Researcher: The target is a DUF7662 domain-containing protein from Actinomycetes. Its site mixes greasy side chains with charges and exposed backbone, spread over helices, strands and loops. How does a nanobody cover the greasy parts while satisfying the polar ones?

Target: MGKYDGLRDYLAGLPAHVTAEALSFEAVEKLVGELPPSARRPSNFWANNSHTQAIAWRDAGWHVDSVRLDAGRVVFVRGTRGGTQAARKAAKAAAARAEVIGGDGTGG

Starting nanobody: EVQLQASGGGLVQAGGSLRLSCAASRSDFEIGPMGWYRQAPGKQRELVASIGNAGFTYYPDSVKGRFAISRDNAENTVYLQMNSLKPEDTAVYYCNTIDLYNRQFWGQGTQVTVSS

Co-folded model of the target and the binder:
Amino acid sequence: MGKYDGLRDYLAGLPAHVTAEALSFEAVEKLVGELPPSARRPSNFWANNSHTQAIAWRDAGWHVDSVRLDAGRVVFVRGTRGGTQAARKAAKAAAARAEVIGGDGTGG
Amino acid sequence: EVQLQASGGGLVQAGGSLRLSCAASRSDFEIGPMGWYRQAPGKQRELVASIGNAGFTYYPDSVKGRFAISRDNAENTVYLQMNSLKPEDTAVYYCNTIDLYNRQFWGQGTQVTVSS
């Protein structure tokens, strides 16, 4: 059982019509246990790479769209990077709604 | 445990509007996506609107453009604005949420009746 399996299972279990979802770092920790310091500072932790944490959300069929380190929040979107037009559009719209102080779509 | 209280149903003439509310109790676990479903007599329960924590919405074609879901984070409340109602919208409407372990929680339902 891998450390990040709880996150994989949560994302994989979401209904098909849910194409984007946000989690606080606290919620992620309820799923996977304590996050390393790299998750809470500028780093490649939330990048859609081949590391174990990224394999977990990618195996569920999701990817990280954006992270807000100051708010402790990550946005996941269905599909691969450059996935369906609808998924990318939905993630951008959600990031715009969530952005009170003018961040770009990476803010979630 | 999450508790959901749905309200706002009633009788309305075709073409009219109703606004449903669903208040979620606060709990120690994070609330996932919230949604509205409906079940007409003799039919299976079907999704009519969904909104995620990030504000993403989804509507099936049968209600798209007529129904709008919204969320008030300060009050932990989800709303469904239903416009241009038709007799085929007659159903019991239920609100729903999903926790971090994919367990579903349902409100008690509120009756919407649209007369022709």
């Amino acid at each position: 059982m891998g450390k990040y399996d709880g996150l994989r299972d949560y994302l994989a279990g979401l209904p098909a019509h849910v194409t984007a979802e946000a989690l606080s770092f606290e919620a992620v920790e309820k799923l996977v246990g304590e996050l390393p310091p790299s998750a809470r500072r500028p780093s490649n932790f939330w990048a859609n790479n081949s590391h174990t944490q990224a394999i977990a959300w990618r195996d569920a069929g999701w990817h990280v769209d954006s992270v807000r380190l100051d708010a402790g929040r990550v946005v996941f979107v269905r599909g691969t990077r450059g996935g369906t037009q609808a998924a990318r559009k939905a993630a951008k719209a959600a990031a715009a709604r969530a952005e009170v102080i003018g961040g770009d779509g990476t803010g979630g | 445990e999450v508790q959901l209280q749905a309200s706002g149903g009633g009788l309305v003439q075709a073409g009219g509007s109703l606004r449903l509310s669903c208040a979620a109790s606060r709990s120690d676990f994070e609330i996932g996506p919230m949604g509205w479903y409906r079940q007409a007599p003799g039919k299976q329960r079907e999704l009519v609107a969904s909104i995620g924590n990030a504000g993403f919405t989804y509507y099936p074609d049968s209600v798209k453009g007529r129904f709008a879901i919204s969320r008030d984070n300060a009050e932990n409340t989800v709303y469904l604005q239903m416009n241009s109602l038709k007799p085929e919208d007659t159903a019991v409407y239920y609100c729903n949420t999903i926790d971090l372990y994919n367990r579903q929680f349902w409100g008690q339902g509120t009756q919407v009746t649209v007369s022709s």

Modeller: Every structure and binding outcome here is a computed prediction, unconfirmed by measurement. Numbering is sequential along each chain, rather than by an antibody scheme. Changes are always in the binder.

Researcher: The first round is E30Q in CDR1, where the glutamate hydrogen-bonds to target S24. True or false: it would favor binding.

Modeller: True, as predicted, and it becomes the current lead. The pose shifts, and Q30 keeps that bond, adds bonds to the backbone of target A22 and S24, and rests against L23 and A27. An amide can donate as well as accept hydrogen bonds, which probably suits exposed backbone.

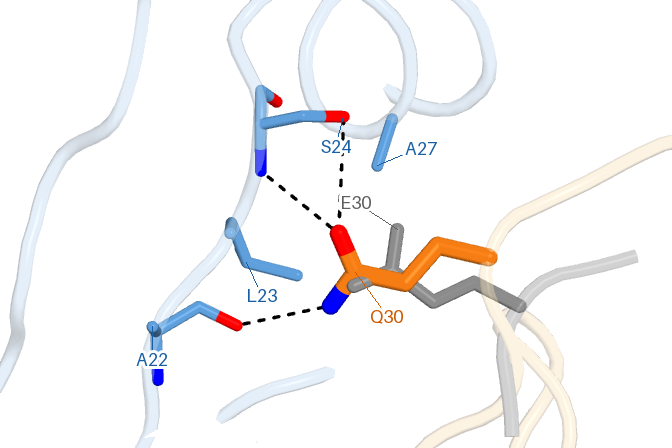
E30Q beside target A22, L23, S24 and A27, with the old side chain gray, the new one orange and target residues blue. These views use one predicted model apiece and draw its polar contacts as dashes; the text follows the consensus of the predictions, so the two can differ.

Researcher: Next come F29Y, S50H and G55L. F29 lies against target K30, S50 in CDR2 bonds to target H17, and G55 grazes target A94 and A98. Would I regret ordering this?

Modeller: Probably; predicted binding is far worse. H50 bonds to target S66 and R68 in a shifted pose, Y29 and L55 find no steady partner, and binder Q30 loses its backbone bonds. No single change can be blamed.

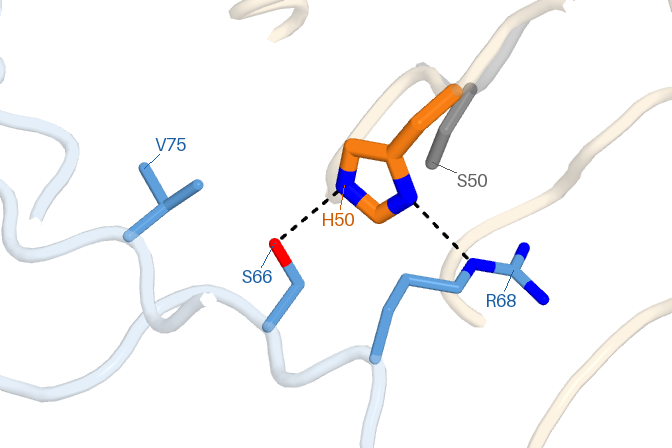
S50H with target S66, R68 and V75, the old binder laid onto the new pose.

Researcher: Y58 in CDR2 leans on target H17. Would Y58F outcompete the current lead?

Modeller: Plausibly not; they look evenly matched in the model, so Y58 stays. Phenylalanine makes the same contact, suggesting the hydroxyl is dispensable.

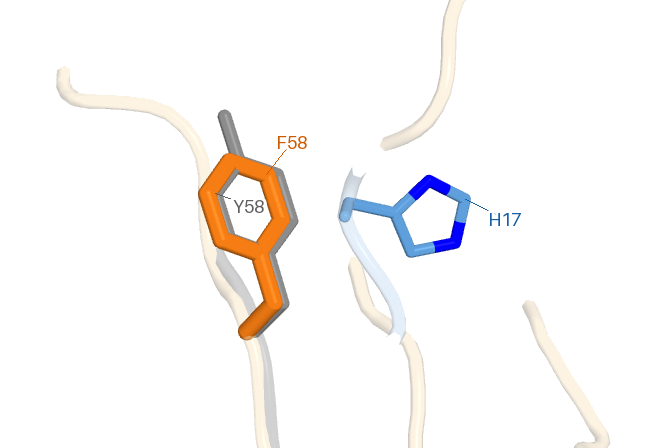
Y58F beside target H17.

Researcher: Now F29D, I31L and I98R. F29 meets target K30, I31 has no steady contact, and I98 in CDR3 brushes target P15. The effect on binding?

Modeller: Positive, by prediction, and all three carry forward. D29 forms a salt bridge with target K30, while R98 bonds to the backbone of target G13 and packs against P15. Binder L31 makes no lasting contact. Either new polar interaction could help, but neither is isolated.

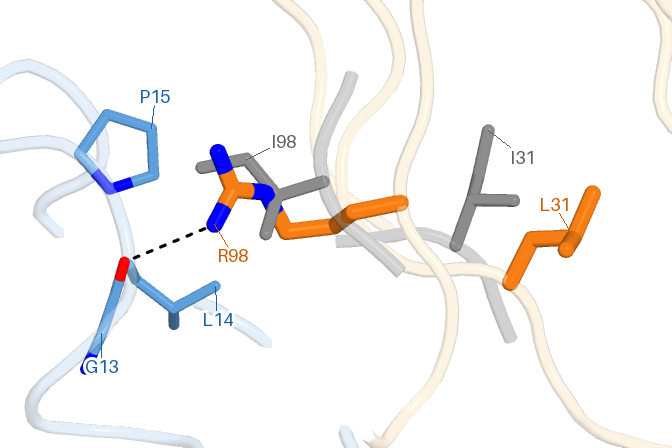
I98R and I31L with target G13, L14 and P15.

Researcher: R98H replaces that arginine, with its hold on target G13 and P15. Claim: this is a better binder. Agree or disagree?

Modeller: Disagree; it is predicted to bind worse. H98 gives up both contacts and settles against target Y10. A short, stiff ring may fit this spot poorly.

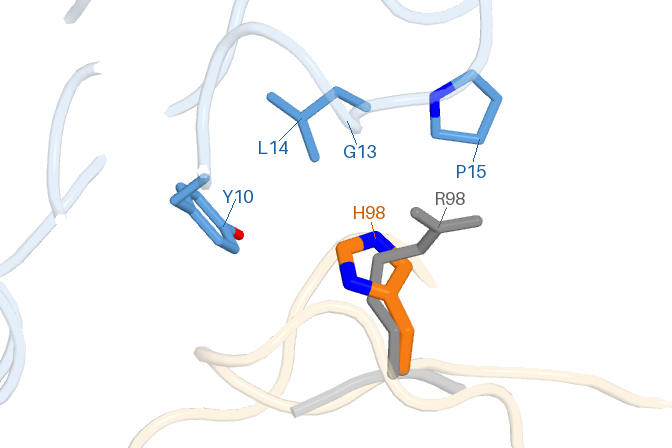
R98H with target Y10, G13, L14 and P15.

Researcher: Take S50H with L100W. S50 bonds to target H17, and L100 in CDR3 sits against target Y10, A27 and K30. Hypothetically, worse or better?

Modeller: Far worse, in the prediction. W100 additionally reaches target L31, and H50 meets target V18 and E21, but the pose moves and binder D29 and Q30 lose contacts. Added bulk at either position may displace the binder.

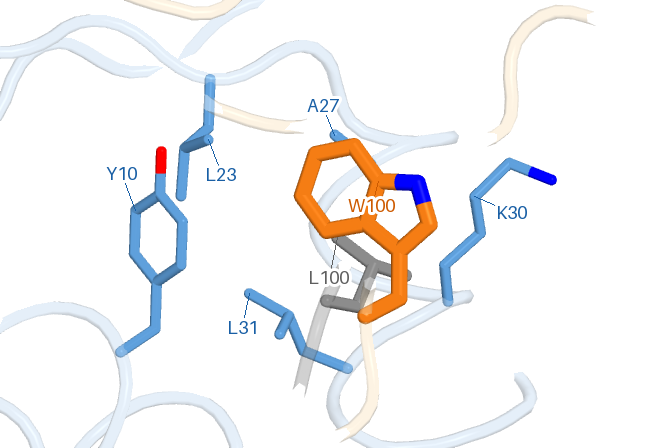
L100W with target Y10, L23, A27, K30 and L31.

Researcher: Consider G32D, F56L and N102V. G32 skims target Y10 and E21, and F56 covers T19 and A20. N102 bonds to the backbone of target D9 and Y10 and packs against Y10 and G13. True or false: these would favor binding.

Modeller: False; predicted binding falls sharply. No reliable pose emerges, so contacts can't explain it. Aspartate near target E21 might be repelled, and valine's side chain cannot hydrogen-bond, but those are guesses.

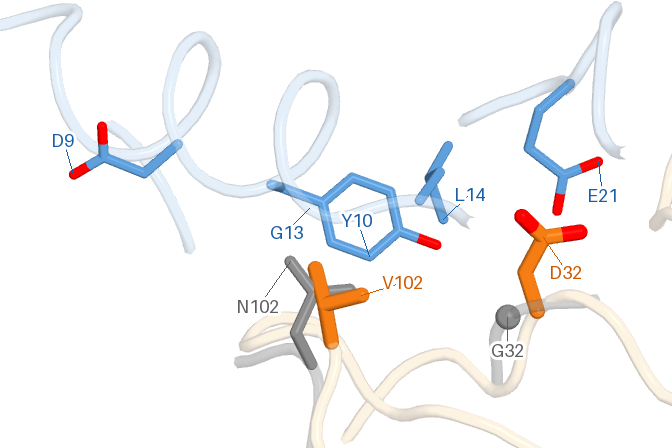
N102V and G32D laid onto the earlier pose, with target D9, Y10, G13, L14 and E21.

Researcher: What about Q30H with M34I? Q30 bonds to target A22 and S24, while M34 has no steady partner. Is that an order I'd regret?

Modeller: Probably; computed binding gets worse. H30 still touches target L23 and A27, but its hydrogen bonds are gone, as is binder D29's salt bridge. Losing the amide is a likely cause, although I34, still without a partner, could contribute.

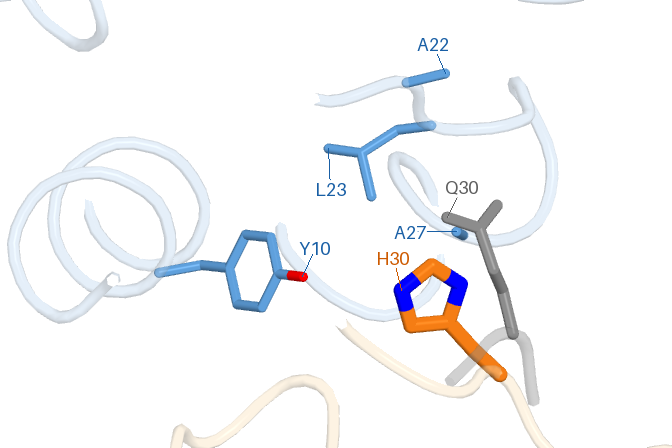
Q30H with target Y10, A22, L23 and A27, the old binder laid onto the new pose.

Researcher: R98N again replaces the side chain that meets target G13 and P15. Would it outcompete the current lead?

Modeller: Plausibly not; the prediction is about level, and R98 stays. N98 only grazes target Y10 and L14, so arginine's bond appears dispensable. The contacts don't explain why asparagine fares better than histidine.

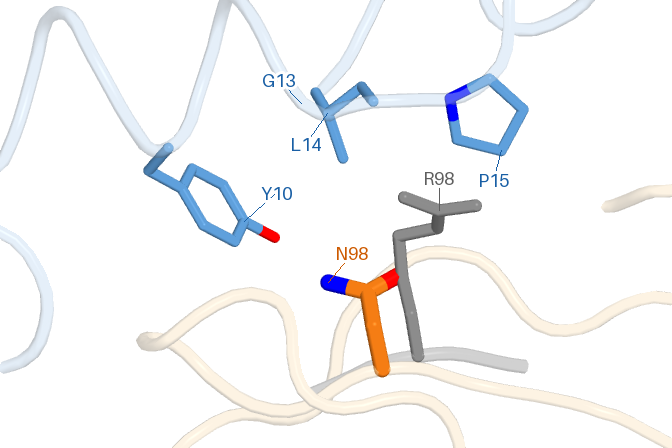
R98N with target Y10, G13, L14 and P15.

Researcher: Y101 in CDR3 just brushes target K30. What does Y101F do to binding?

Modeller: Neutral, as modelled, so the current lead stands. F101 brushes the same lysine, and the hydroxyl seems to matter little.

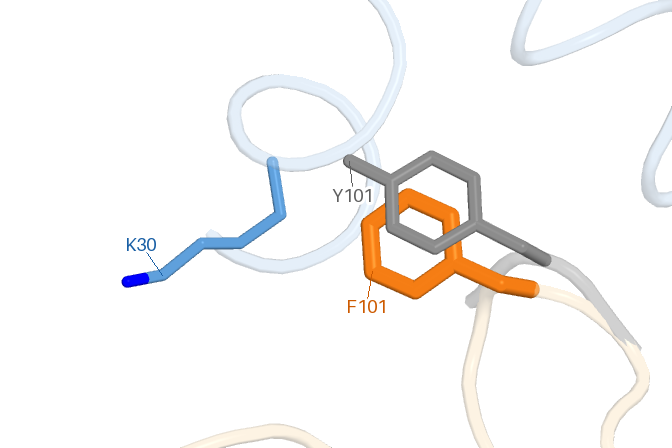
Y101F beside target K30.

Researcher: Now G52E, Y58K and N102D. G52 lightly touches target E21, Y58 rests on H17, and N102 bonds to the target backbone at D9 and Y10. Claim: this binds better. Agree?

Modeller: Disagree; expected binding is much worse, with no trustworthy pose to inspect. The new acids might be repelled by target E21 and D9, though the three changes can't be separated.

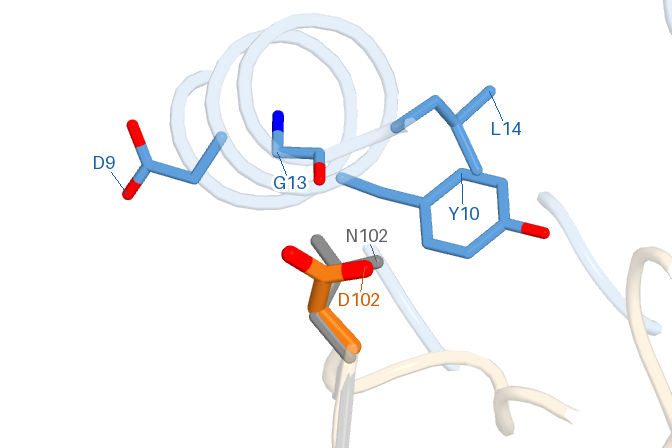
N102D laid onto the earlier pose, with target D9, Y10, G13 and L14.

Researcher: Suppose Q30Y, R98I and Y101F. Q30 bonds to target A22 and S24, R98 to G13, and Y101 skims target K30. Would binding get worse or better?

Modeller: Worse, by prediction. In a shifted pose, Y30 keeps the bond to target A22 but loses S24, I98 retains only target P15, and F101 loses touch. Y101F was neutral alone, which points toward the other two.

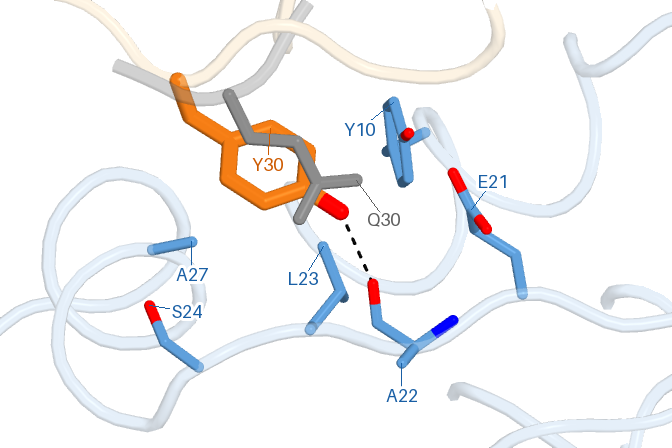
Q30Y with target Y10, E21, A22, L23, S24 and A27.

Researcher: Next are P33R, S50D and R98V. P33 in CDR1 nestles against target L14, V18 and E21, S50 bonds to H17, and R98 meets G13 and P15. True or false: these would favor binding.

Modeller: False; they are predicted to disfavor it strongly. R33 forms a salt bridge with target E21 and D50 still bonds to H17, but V98 loses contact, the pose shifts and binder D29's salt bridge breaks. The new charge pair apparently cannot compensate.

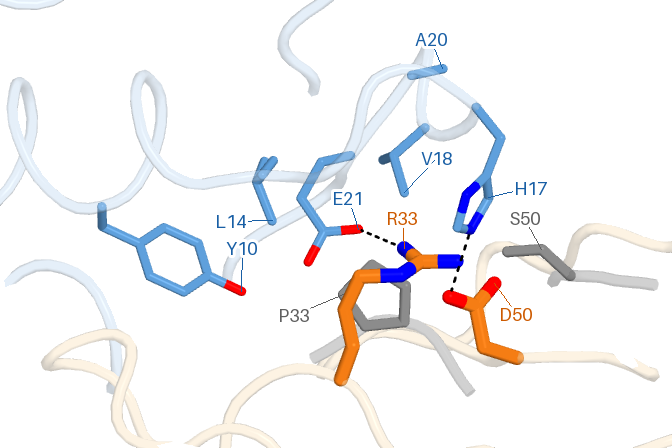
P33R and S50D with target Y10, L14, H17, V18, A20 and E21.

Researcher: Pair Y101F with N102H. Y101 grazes target K30, and N102 bonds to the backbone of target D9 and Y10. Would I regret this one?

Modeller: No, predicted binding improves, and it becomes the current lead. H102 keeps the bond to target Y10, loses the one to D9, and packs against Y10, G13 and now L14. F101 skims target K30 and L31. Since Y101F alone was neutral, histidine probably supplies the gain, offering a packing surface while still hydrogen-bonding.

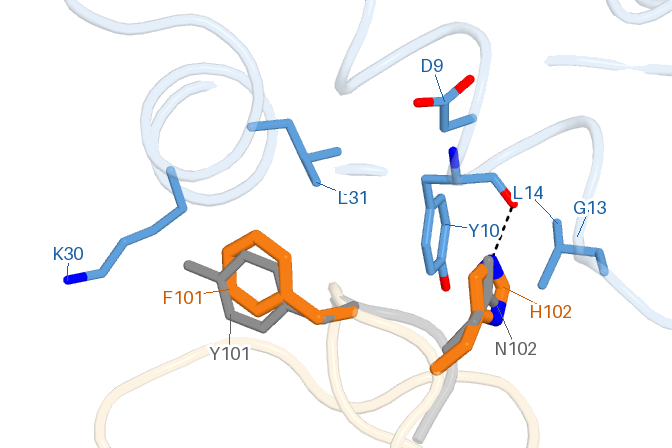
N102H and Y101F with target D9, Y10, G13, L14, K30 and L31.

Researcher: R98 still engages target G13 and P15. Would R98Y outcompete the current lead?

Modeller: No, it is predicted to lose heavily. Y98 touches target P15 without bonding to G13. Asparagine was tolerated without that bond, so ring bulk may be the greater problem.

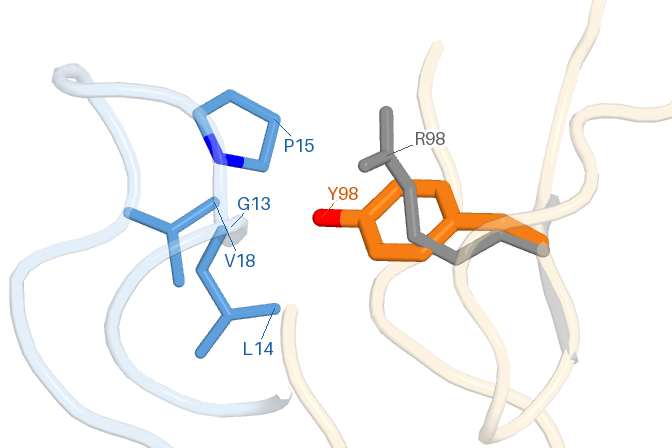
R98Y with target G13, L14, P15 and V18.

Researcher: P33Q replaces the proline resting on target L14, V18 and E21. Its effect?

Modeller: Negative, and strongly so in the model. Q33 bonds to target E21 but leaves L14 and V18, the pose shifts, and binder D29 loses its salt bridge. Compact, rigid proline probably seats CDR1 in a way that neither glutamine nor arginine can.

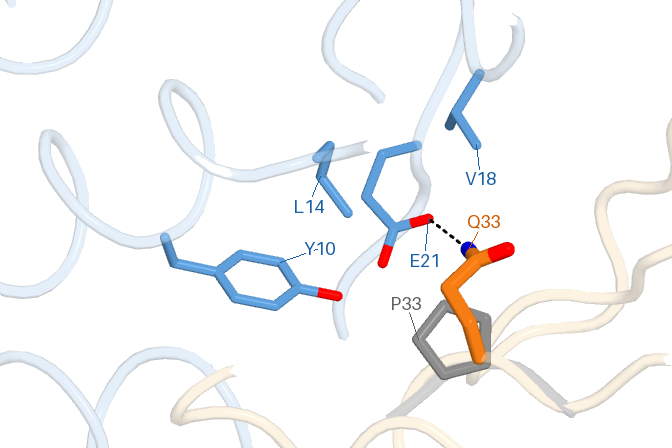
P33Q with target Y10, L14, V18 and E21, the old binder laid onto the new pose.

Researcher: R98P swaps out the arginine at target G13 and P15. Claim: it binds better. Agree or disagree?

Modeller: Disagree; computed binding is far worse. P98 holds no steady contact, and proline may also distort the CDR3 backbone.

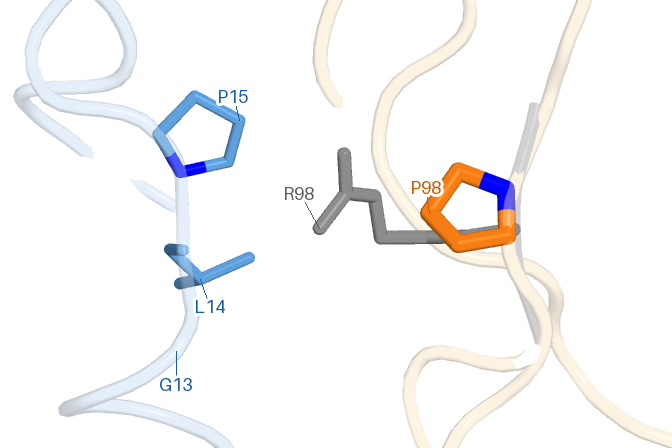
R98P with target G13, L14 and P15.

Researcher: Which design is best overall, and what does this target want?

Modeller: The best carries F29D, E30Q, I31L, I98R, Y101F and N102H. It is predicted to bind far better than the start, with a confidently modelled interface.

Final nanobody: EVQLQASGGGLVQAGGSLRLSCAASRSDDQLGPMGWYRQAPGKQRELVASIGNAGFTYYPDSVKGRFAISRDNAENTVYLQMNSLKPEDTAVYYCNTRDLFHRQFWGQGTQVTVSS

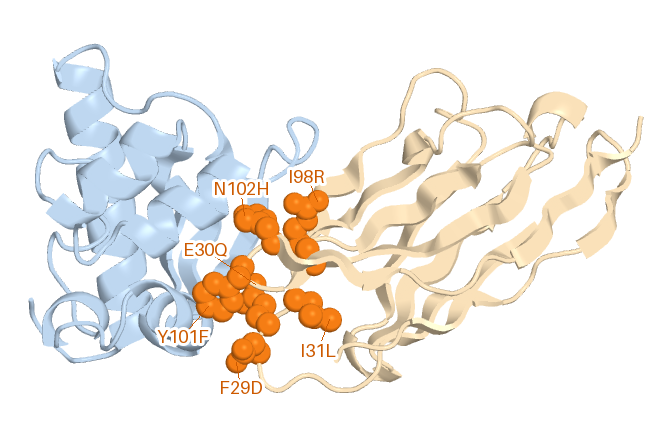
The whole final complex, target pale blue and binder pale orange, with side chains that differ from the start as orange spheres.

Modeller: In CDR1, the predictions favor an amide at 30 for target A22 and S24, and proline at 33 against L14 and V18. An acid at 29 pairs with target K30, though its benefit is never isolated. In CDR3, they favor arginine at 98, with asparagine tolerated, and histidine at 102 against target Y10, G13 and L14. Either tyrosine or phenylalanine serves at 58 and 101.

Binder S50 at target H17, F56 over T19 and A20, and L100 against Y10, A27 and K30 look worth keeping, although their replacements appear only in combinations. The predictions argue against rings at 98 and long polar side chains at 33, and less certainly against rings at 30, bulk at 50 and new acids near target D9 or E21.